# Side-chain requirements of a minibinder for a CGGC domain-containing protein

The site on this CGGC domain-containing protein poses a problem of mixed chemistry. It is largely helical, and its leucine, valine and alanine side chains lie among threonines, a glutamine and several basic residues. A binder must cover the nonpolar surface while leaving the polar groups with partners or access to water.

Target sequence: MKKIAILACKMIREQNLCPADAKCLVALSRKEGEFERYKNDDVSILGIMDCGGCEGNKTRAICSLLLFKTQLVALKENIDVLHIGTCMMKFCPRKDDIIAAVKEKAGIEIIEGTHKYAPPTIFGN

Starting 87-residue minibinder: GRERLEEEVKEIMKEFGASSEVELLRKMKKEIIKKHDLSDDEIEILKEFVDLLVDSAENPGDADEHLSDSVIQNTIIKLYRNVLGIQ

In silico complex, binder last:
Amino acid sequence: MKKIAILACKMIREQNLCPADAKCLVALSRKEGEFERYKNDDVSILGIMDCGGCEGNKTRAICSLLLFKTQLVALKENIDVLHIGTCMMKFCPRKDDIIAAVKEKAGIEIIEGTHKYAPPTIFGN
Amino acid sequence: GRERLEEEVKEIMKEFGASSEVELLRKMKKEIIKKHDLSDDEIEILKEFVDLLVDSAENPGDADEHLSDSVIQNTIIKLYRNVLGIQ
Repeated sequence: MKKIAILACKMIREQNLCPADAKCLVALSRKEGEFERYKNDDVSILGIMDCGGCEGNKTRAICSLLLFKTQLVALKENIDVLHIGTCMMKFCPRKDDIIAAVKEKAGIEIIEGTHKYAPPTIFGN
Repeated sequence: GRERLEEEVKEIMKEFGASSEVELLRKMKKEIIKKHDLSDDEIEILKEFVDLLVDSAENPGDADEHLSDSVIQNTIIKLYRNVLGIQ
């Protein structure tokens, strides 16, 4: 059983540009994109957290991670892998700083990406 | 928004008998350790987190190094509701 979490962009989530985190959750359910690595494994998602916001976001991302880890401790749970959301990988100008800071504090494997990026199309539905 | 956070934090402070956010954070740390019977490794995680919050409360200014007051207040509320189990 692989236990995972996702770090997503706060701005995109608050503006409802990815409603209900559905792209990540559907991709996980189907084991698509970066979740293809779990095709022969049981996988469980324990949370989706955000980077804390664009201003001061390195320290806010660390705060989000430590809060999530503290909540998991209280729930007697842990995670094996943290996925950096495709929203952050494609659209966050500070992603490298955030990933570096989170890697320093995470103590677990970091995977860059979740679902495949599929830009909008008139006919691709 | 900010007034609502301050009011909620004041209510939590009254419950813990704390006169400052720093005192509150230290009291919450002790209660979390007790309530969840934390191991030494788990206490280390909590200590790192509380130290970040306390350091930010005592050294306002640099957004890249320290959390803002509103982030600290939101975090206190989240710890209270989700880690100490208050609904």

All structures and binding outcomes here are computer predictions, and none is measured. Each mutant is made from the current lead, the best design so far, and compared with it. Residues belong to the binder unless identified as the target's.

## Helix 3, helix 4 and the connecting loop

The first mutant is F49K/N82D. In helix 3, F49 packs against target C63, L66 and L67, while N82 in helix 4 grazes target Q71. This mutant is predicted to bind far more loosely. No reliable pose emerges, so its contacts are unknown. Replacing an aromatic ring with a charge on a nonpolar patch is a plausible cause, although the two mutations are not separated.

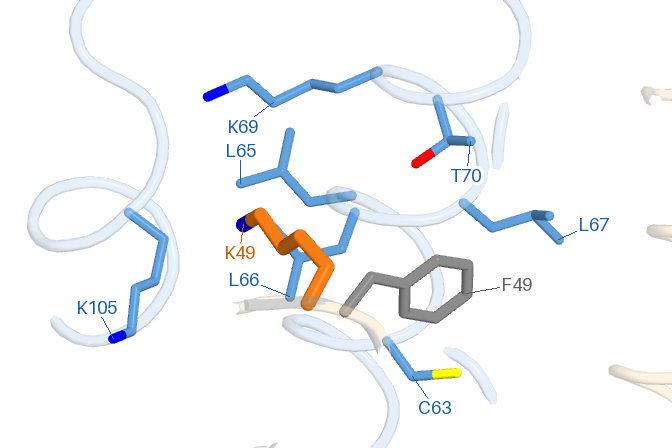
F49K overlaid on the earlier pose near target C63, L66, L67 and T70, with the old side chain gray, the new one orange and target residues blue. The close-ups each come from a single predicted structure, whose polar contacts are dashed; the text follows the consensus of the predictions, so the two can differ.

S68T alters a loop serine that lightly touches target R60. When it is introduced, the modelled complex is about as stable as before. Threonine makes the same marginal contact, so its extra methyl group apparently finds little to cover.

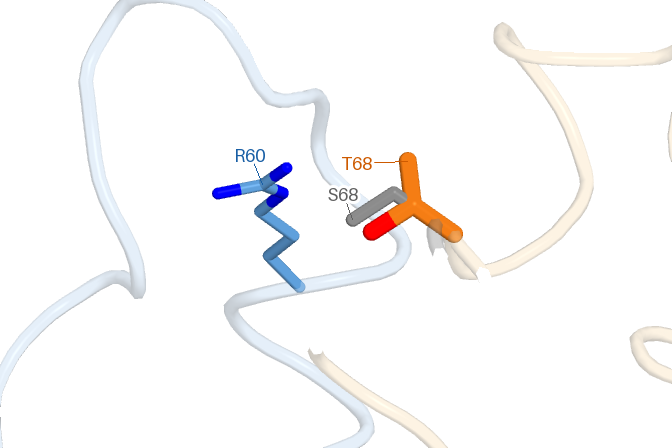
S68T beside target R60.

N82I changes the asparagine at the edge of target Q71. In the computational screen, it is predicted to strengthen binding. I82 packs against Q71, probably because a branched hydrocarbon suits the methylenes of glutamine. The gain comes despite lost packing of E48 on target K105 and of L79 on target L67. This mutant becomes the current lead.

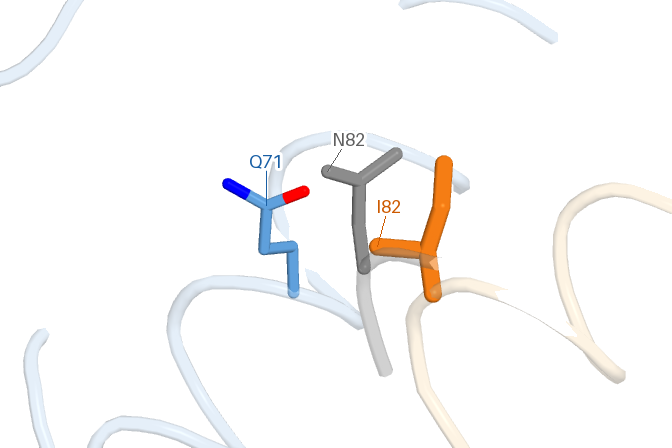
N82I beside target Q71.

E42D/T75A pairs two mutations. E42 in helix 3 packs on target V73 and forms a salt bridge with target K76, and T75 in helix 4 skims target C63. The mutant is predicted to bind much like the current lead. D42 keeps V73 but loses the salt bridge, and A75 has no persistent contact. New contacts elsewhere, including a salt bridge from D64 to target R94, may compensate. Neither mutation is retained.

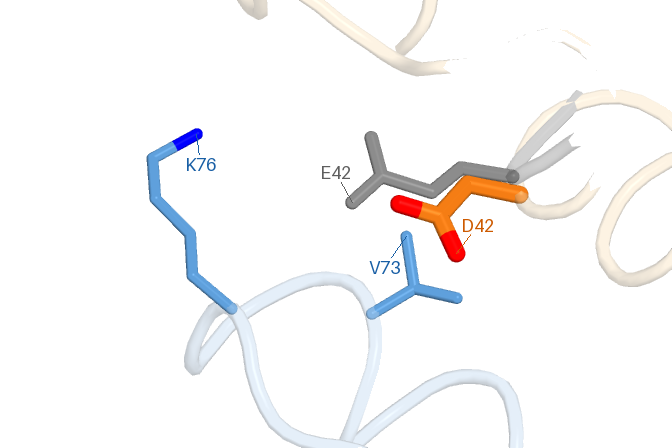
E42D with target V73 and K76.

V54I enlarges a helix 3 residue that has no steady contact with the target. With it, the computed complex is essentially no different in strength. I54 also stays clear of the target, which probably explains why only minor rearrangements follow.

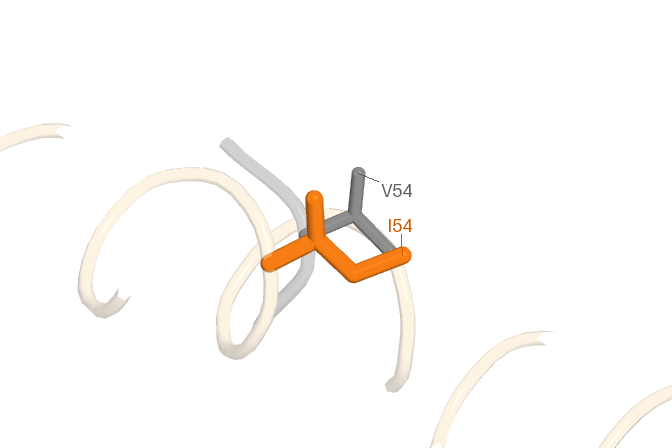
V54I, with no target residue close enough to draw.

L67Y replaces the binder's loop leucine that rests on target T59 and C63. The screen predicts that it greatly weakens binding. The mutant has no dependable pose. A rigid phenol ring may simply not fit where the smaller leucine sits against the target helix.

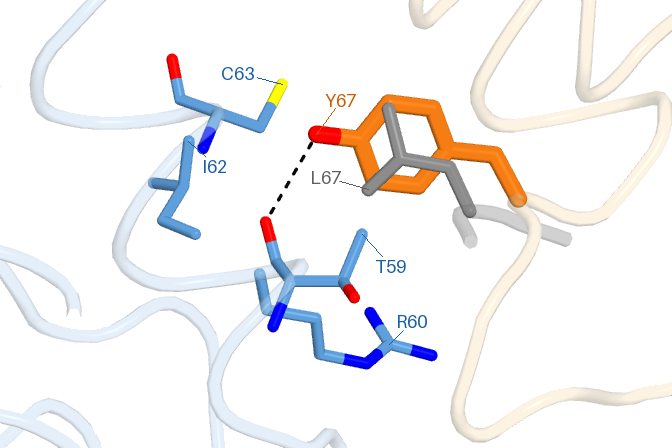
L67Y among target T59, R60, I62 and C63.

## The flanks of the target helix

E42Q/H66N changes the glutamate that contacts target V73 and K76, along with a loop histidine that brushes target T59. This mutant is expected to bind more loosely. Q42 keeps V73 without the salt bridge, N66 still brushes T59, and H36 loses its backbone hydrogen bond to target K76. Because D42 is tolerated without the bridge, negative charge near K76 may matter more than the bridge itself, although H66N could also be responsible.

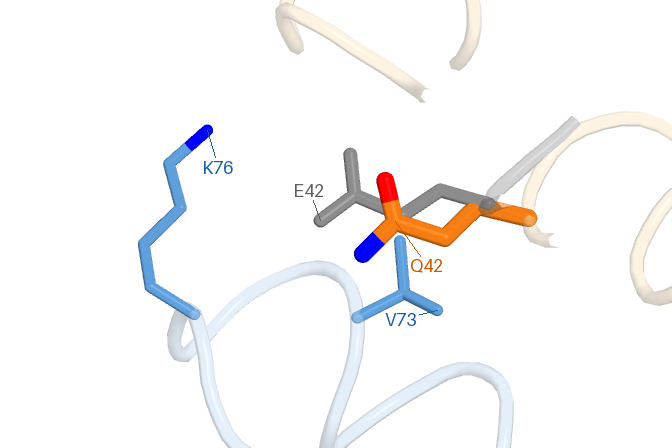
E42Q with target V73 and K76.

K78T shortens a helix 4 lysine that packs on target L67. When it is introduced, the predicted complex is weaker. T78 still reaches that leucine, but V83 loses target T70. The long aliphatic stem of lysine may cover the leucine better, and β-branched threonine is less favorable in a helix.

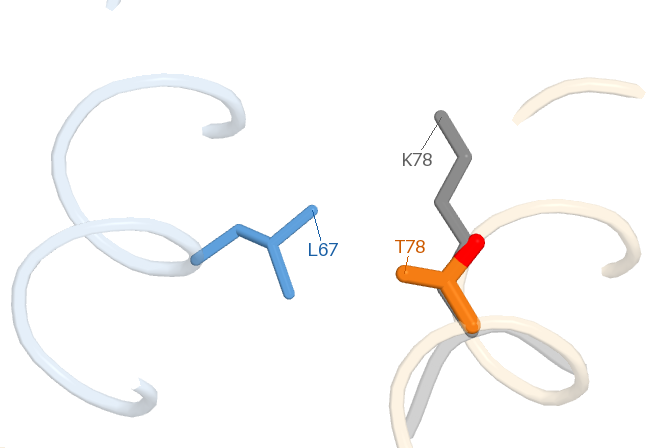
K78T beside target L67.

D37G/T75N alters a loop aspartate whose backbone hydrogen-bonds to target K76, and the threonine that skims target C63. In the screen, the pair is predicted to strengthen binding. G37 only grazes K76, and N75 lies lightly against target C63 and L67. Elsewhere, F49 and I82 gain target T70 and I86 gains target A74, while H36 and V83 lose packing. A more flexible loop might let the helices settle, but neither mutation can be credited alone. Both pass into the current lead.

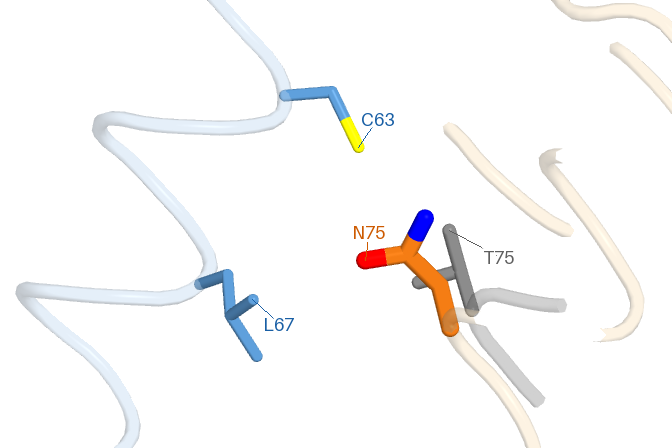
T75N with target C63 and L67.

L46V/S68P changes two marginal contacts, those of L46 in helix 3 with target T70 and of S68 with target R60. The mutant is predicted to bind more tightly. V46 lightly touches target T70 and V73, and P68 remains at the edge of R60. These contacts do not explain the gain, though proline may stiffen the loop in a useful shape. The pair is carried forward together.

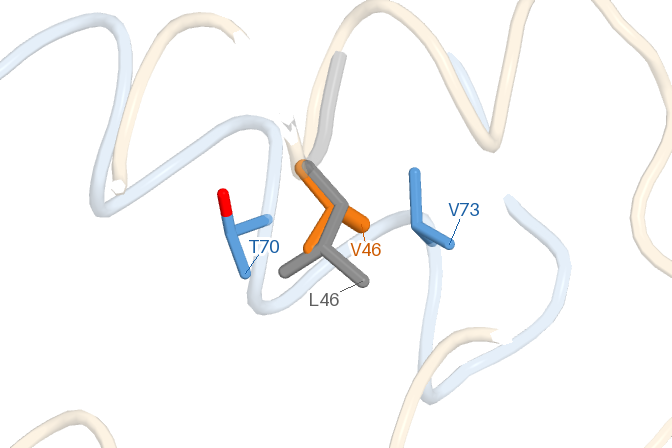
L46V with target T70 and V73.

L79W enlarges a helix 4 leucine that now makes only glancing contact with target T70. With this mutation, the modelled complex is weaker. W79 makes no better contact, and I86 loses target A74. The bulky indole may displace helix 4 without covering useful surface.

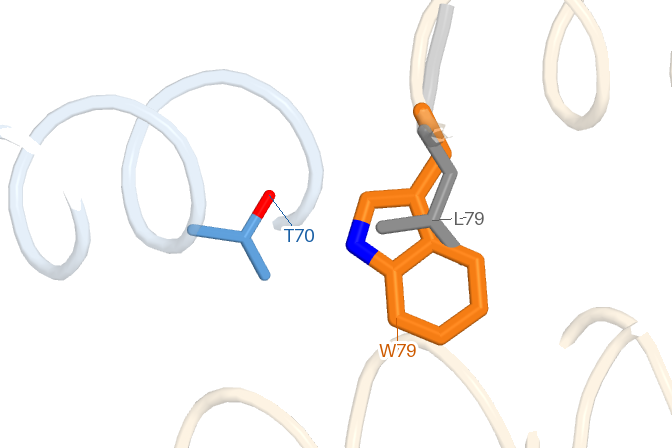
L79W beside target T70.

## The helix 3 face and its borders

E42F/L52Y places aromatic rings at two interface positions. E42 contacts target V73 and K76, and L52 packs on target I62 and C63. The screen predicts a large loss of binding. F42 packs on target V73 and A74 but cannot form the salt bridge. Y52 keeps the leucine's partners, adds target L66 and hydrogen-bonds to the backbone of target T59. Meanwhile, H36, L38 and F49 lose contacts with target K76, V73 and T70, respectively. Disruption around K76 may outweigh the new packing, but this mutant alone cannot assign the cause.

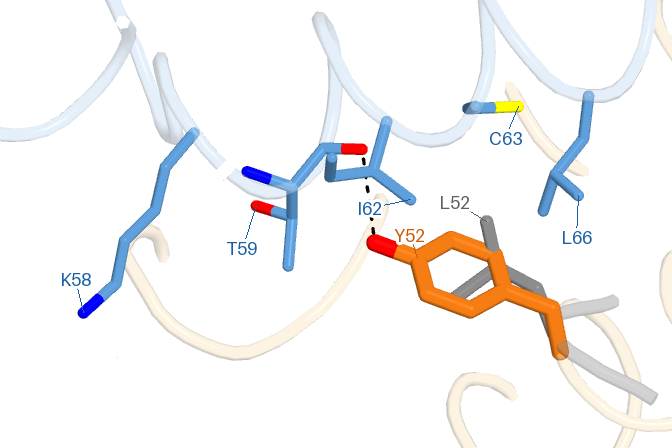
L52Y among target T59, I62, C63 and L66.

E44K reverses the charge of a helix 3 residue with no stable target contact. The mutant is expected to bind just like the current lead. K44 likewise finds no partner, suggesting that charge matters little at this position.

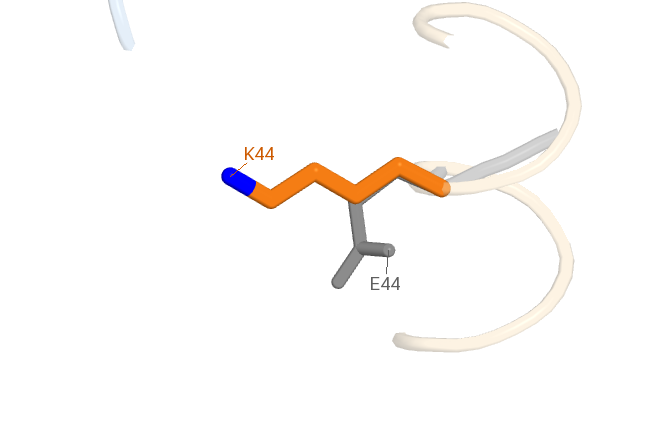
E44K, with no target residue within drawing range.

L38I exchanges a loop leucine on target V73 for its isomer. When it is introduced, the computed complex is about equally tight. I38 covers the same valine, so either aliphatic shape seems adequate. V46 now packs on V73 and E48 forms a salt bridge with target K105, without evident benefit. The mutation is not kept.

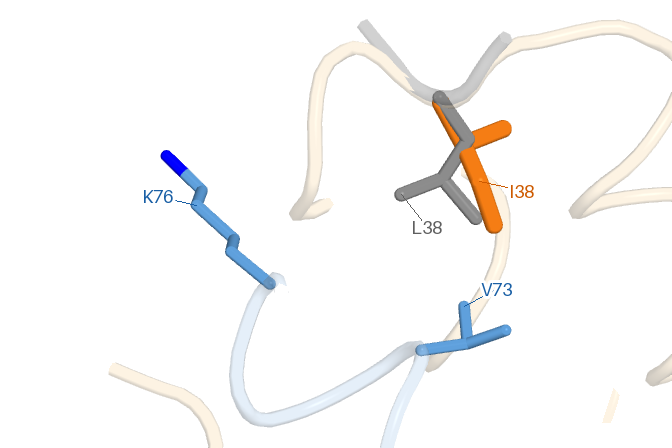
L38I with target V73 and K76.

L38F/F49K changes the same leucine on target V73, together with the phenylalanine lying across target L66, L67 and T70. In the screen, the pair is predicted to weaken binding sharply. F38 retains V73. K49 still lies on both leucines and hydrogen-bonds to the backbone of target C63, but it loses T70, and I86 loses target A74. Both mutants containing F49K fare much worse, which suggests a cost for burying charge here, although neither tests it alone.

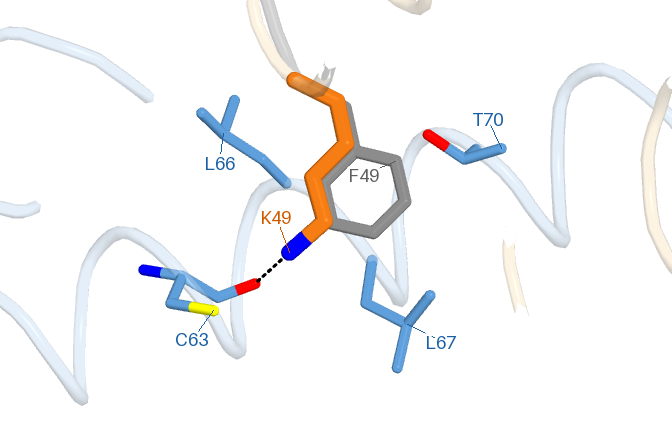
F49K among target C63, L66, L67 and T70.

L38I/L52Y replaces the leucine on target V73 and the one on target I62 and C63. This mutant is predicted to bind about as well as the current lead. I38 keeps V73, and Y52 again adds target L66 and the hydrogen bond to the backbone of target T59. Since L38I alone is neutral, tyrosine appears tolerated but brings no gain. E42F, alone or in combination, is therefore the likelier source of the loss with E42F/L52Y. Neither mutation is retained.

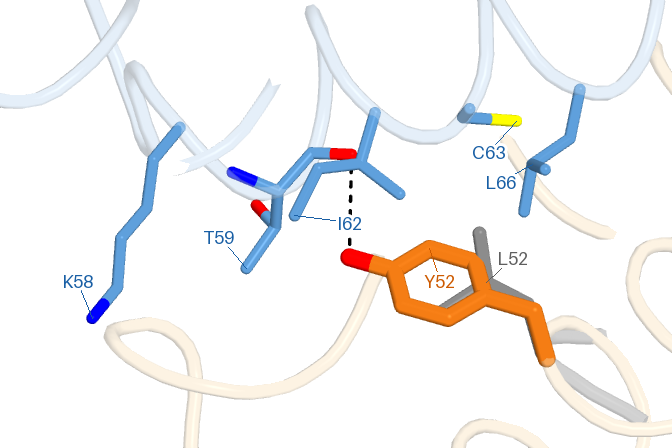
L52Y with target T59, I62, C63 and L66, in the L38I/L52Y mutant.

I86Y alters the helix 4 isoleucine that packs on target A74. With it, the predicted complex is little changed in strength. Y86 moves onto target L75, and H36 hydrogen-bonds to the backbone of A74. One peripheral contact seems to substitute for another, and the current lead stands.

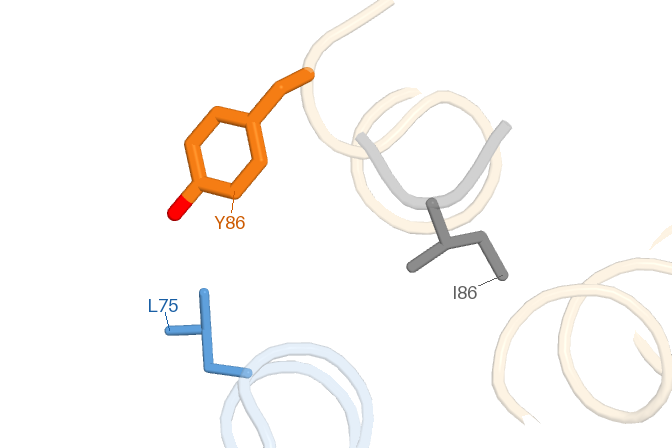
I86Y beside target L75, with the earlier binder overlaid on the new pose.

## Requirements of the site

The best design carries D37G/L46V/S68P/T75N/N82I. It has a confidently modelled interface and is predicted to bind far better than the starting minibinder.

Final sequence: GRERLEEEVKEIMKEFGASSEVELLRKMKKEIIKKHGLSDDEIEIVKEFVDLLVDSAENPGDADEHLPDSVIQNNIIKLYRIVLGIQ

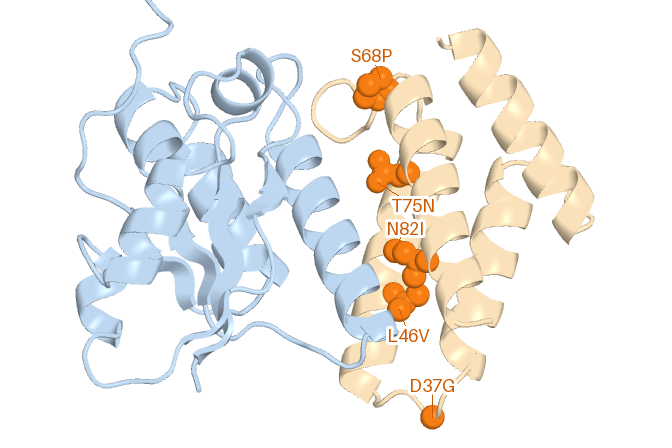
The final complex, with the target pale blue, the binder pale orange and side chains that differ from the start shown as orange spheres.

The predictions favor a nonpolar strip along the target helix. Its center is the aromatic F49, on target L66, L67 and T70. At one end, binder L67 covers target T59, R60 and C63, and leucine or tyrosine at position 52 covers target I62 and C63. At the other, I45 and an aliphatic residue at 38 meet target V73. Helix 4 supplies the long side chain of K78 against target L67, and I82 against target T70 and Q71, the only gain traced to a single mutation.

At the rim, the predictions favor an acidic residue at 42 near target K76, and the pairs G37/N75 and V46/P68, whose individual contributions are unresolved. Positions 44, 54 and 86 tolerate the substitutions tried. The changes to avoid are tyrosine at 67, threonine at 78, tryptophan at 79 and, on the evidence of double mutants, lysine at 49 and loss of the acid at 42. An added hydrogen bond or salt bridge does not by itself improve predicted binding at this site.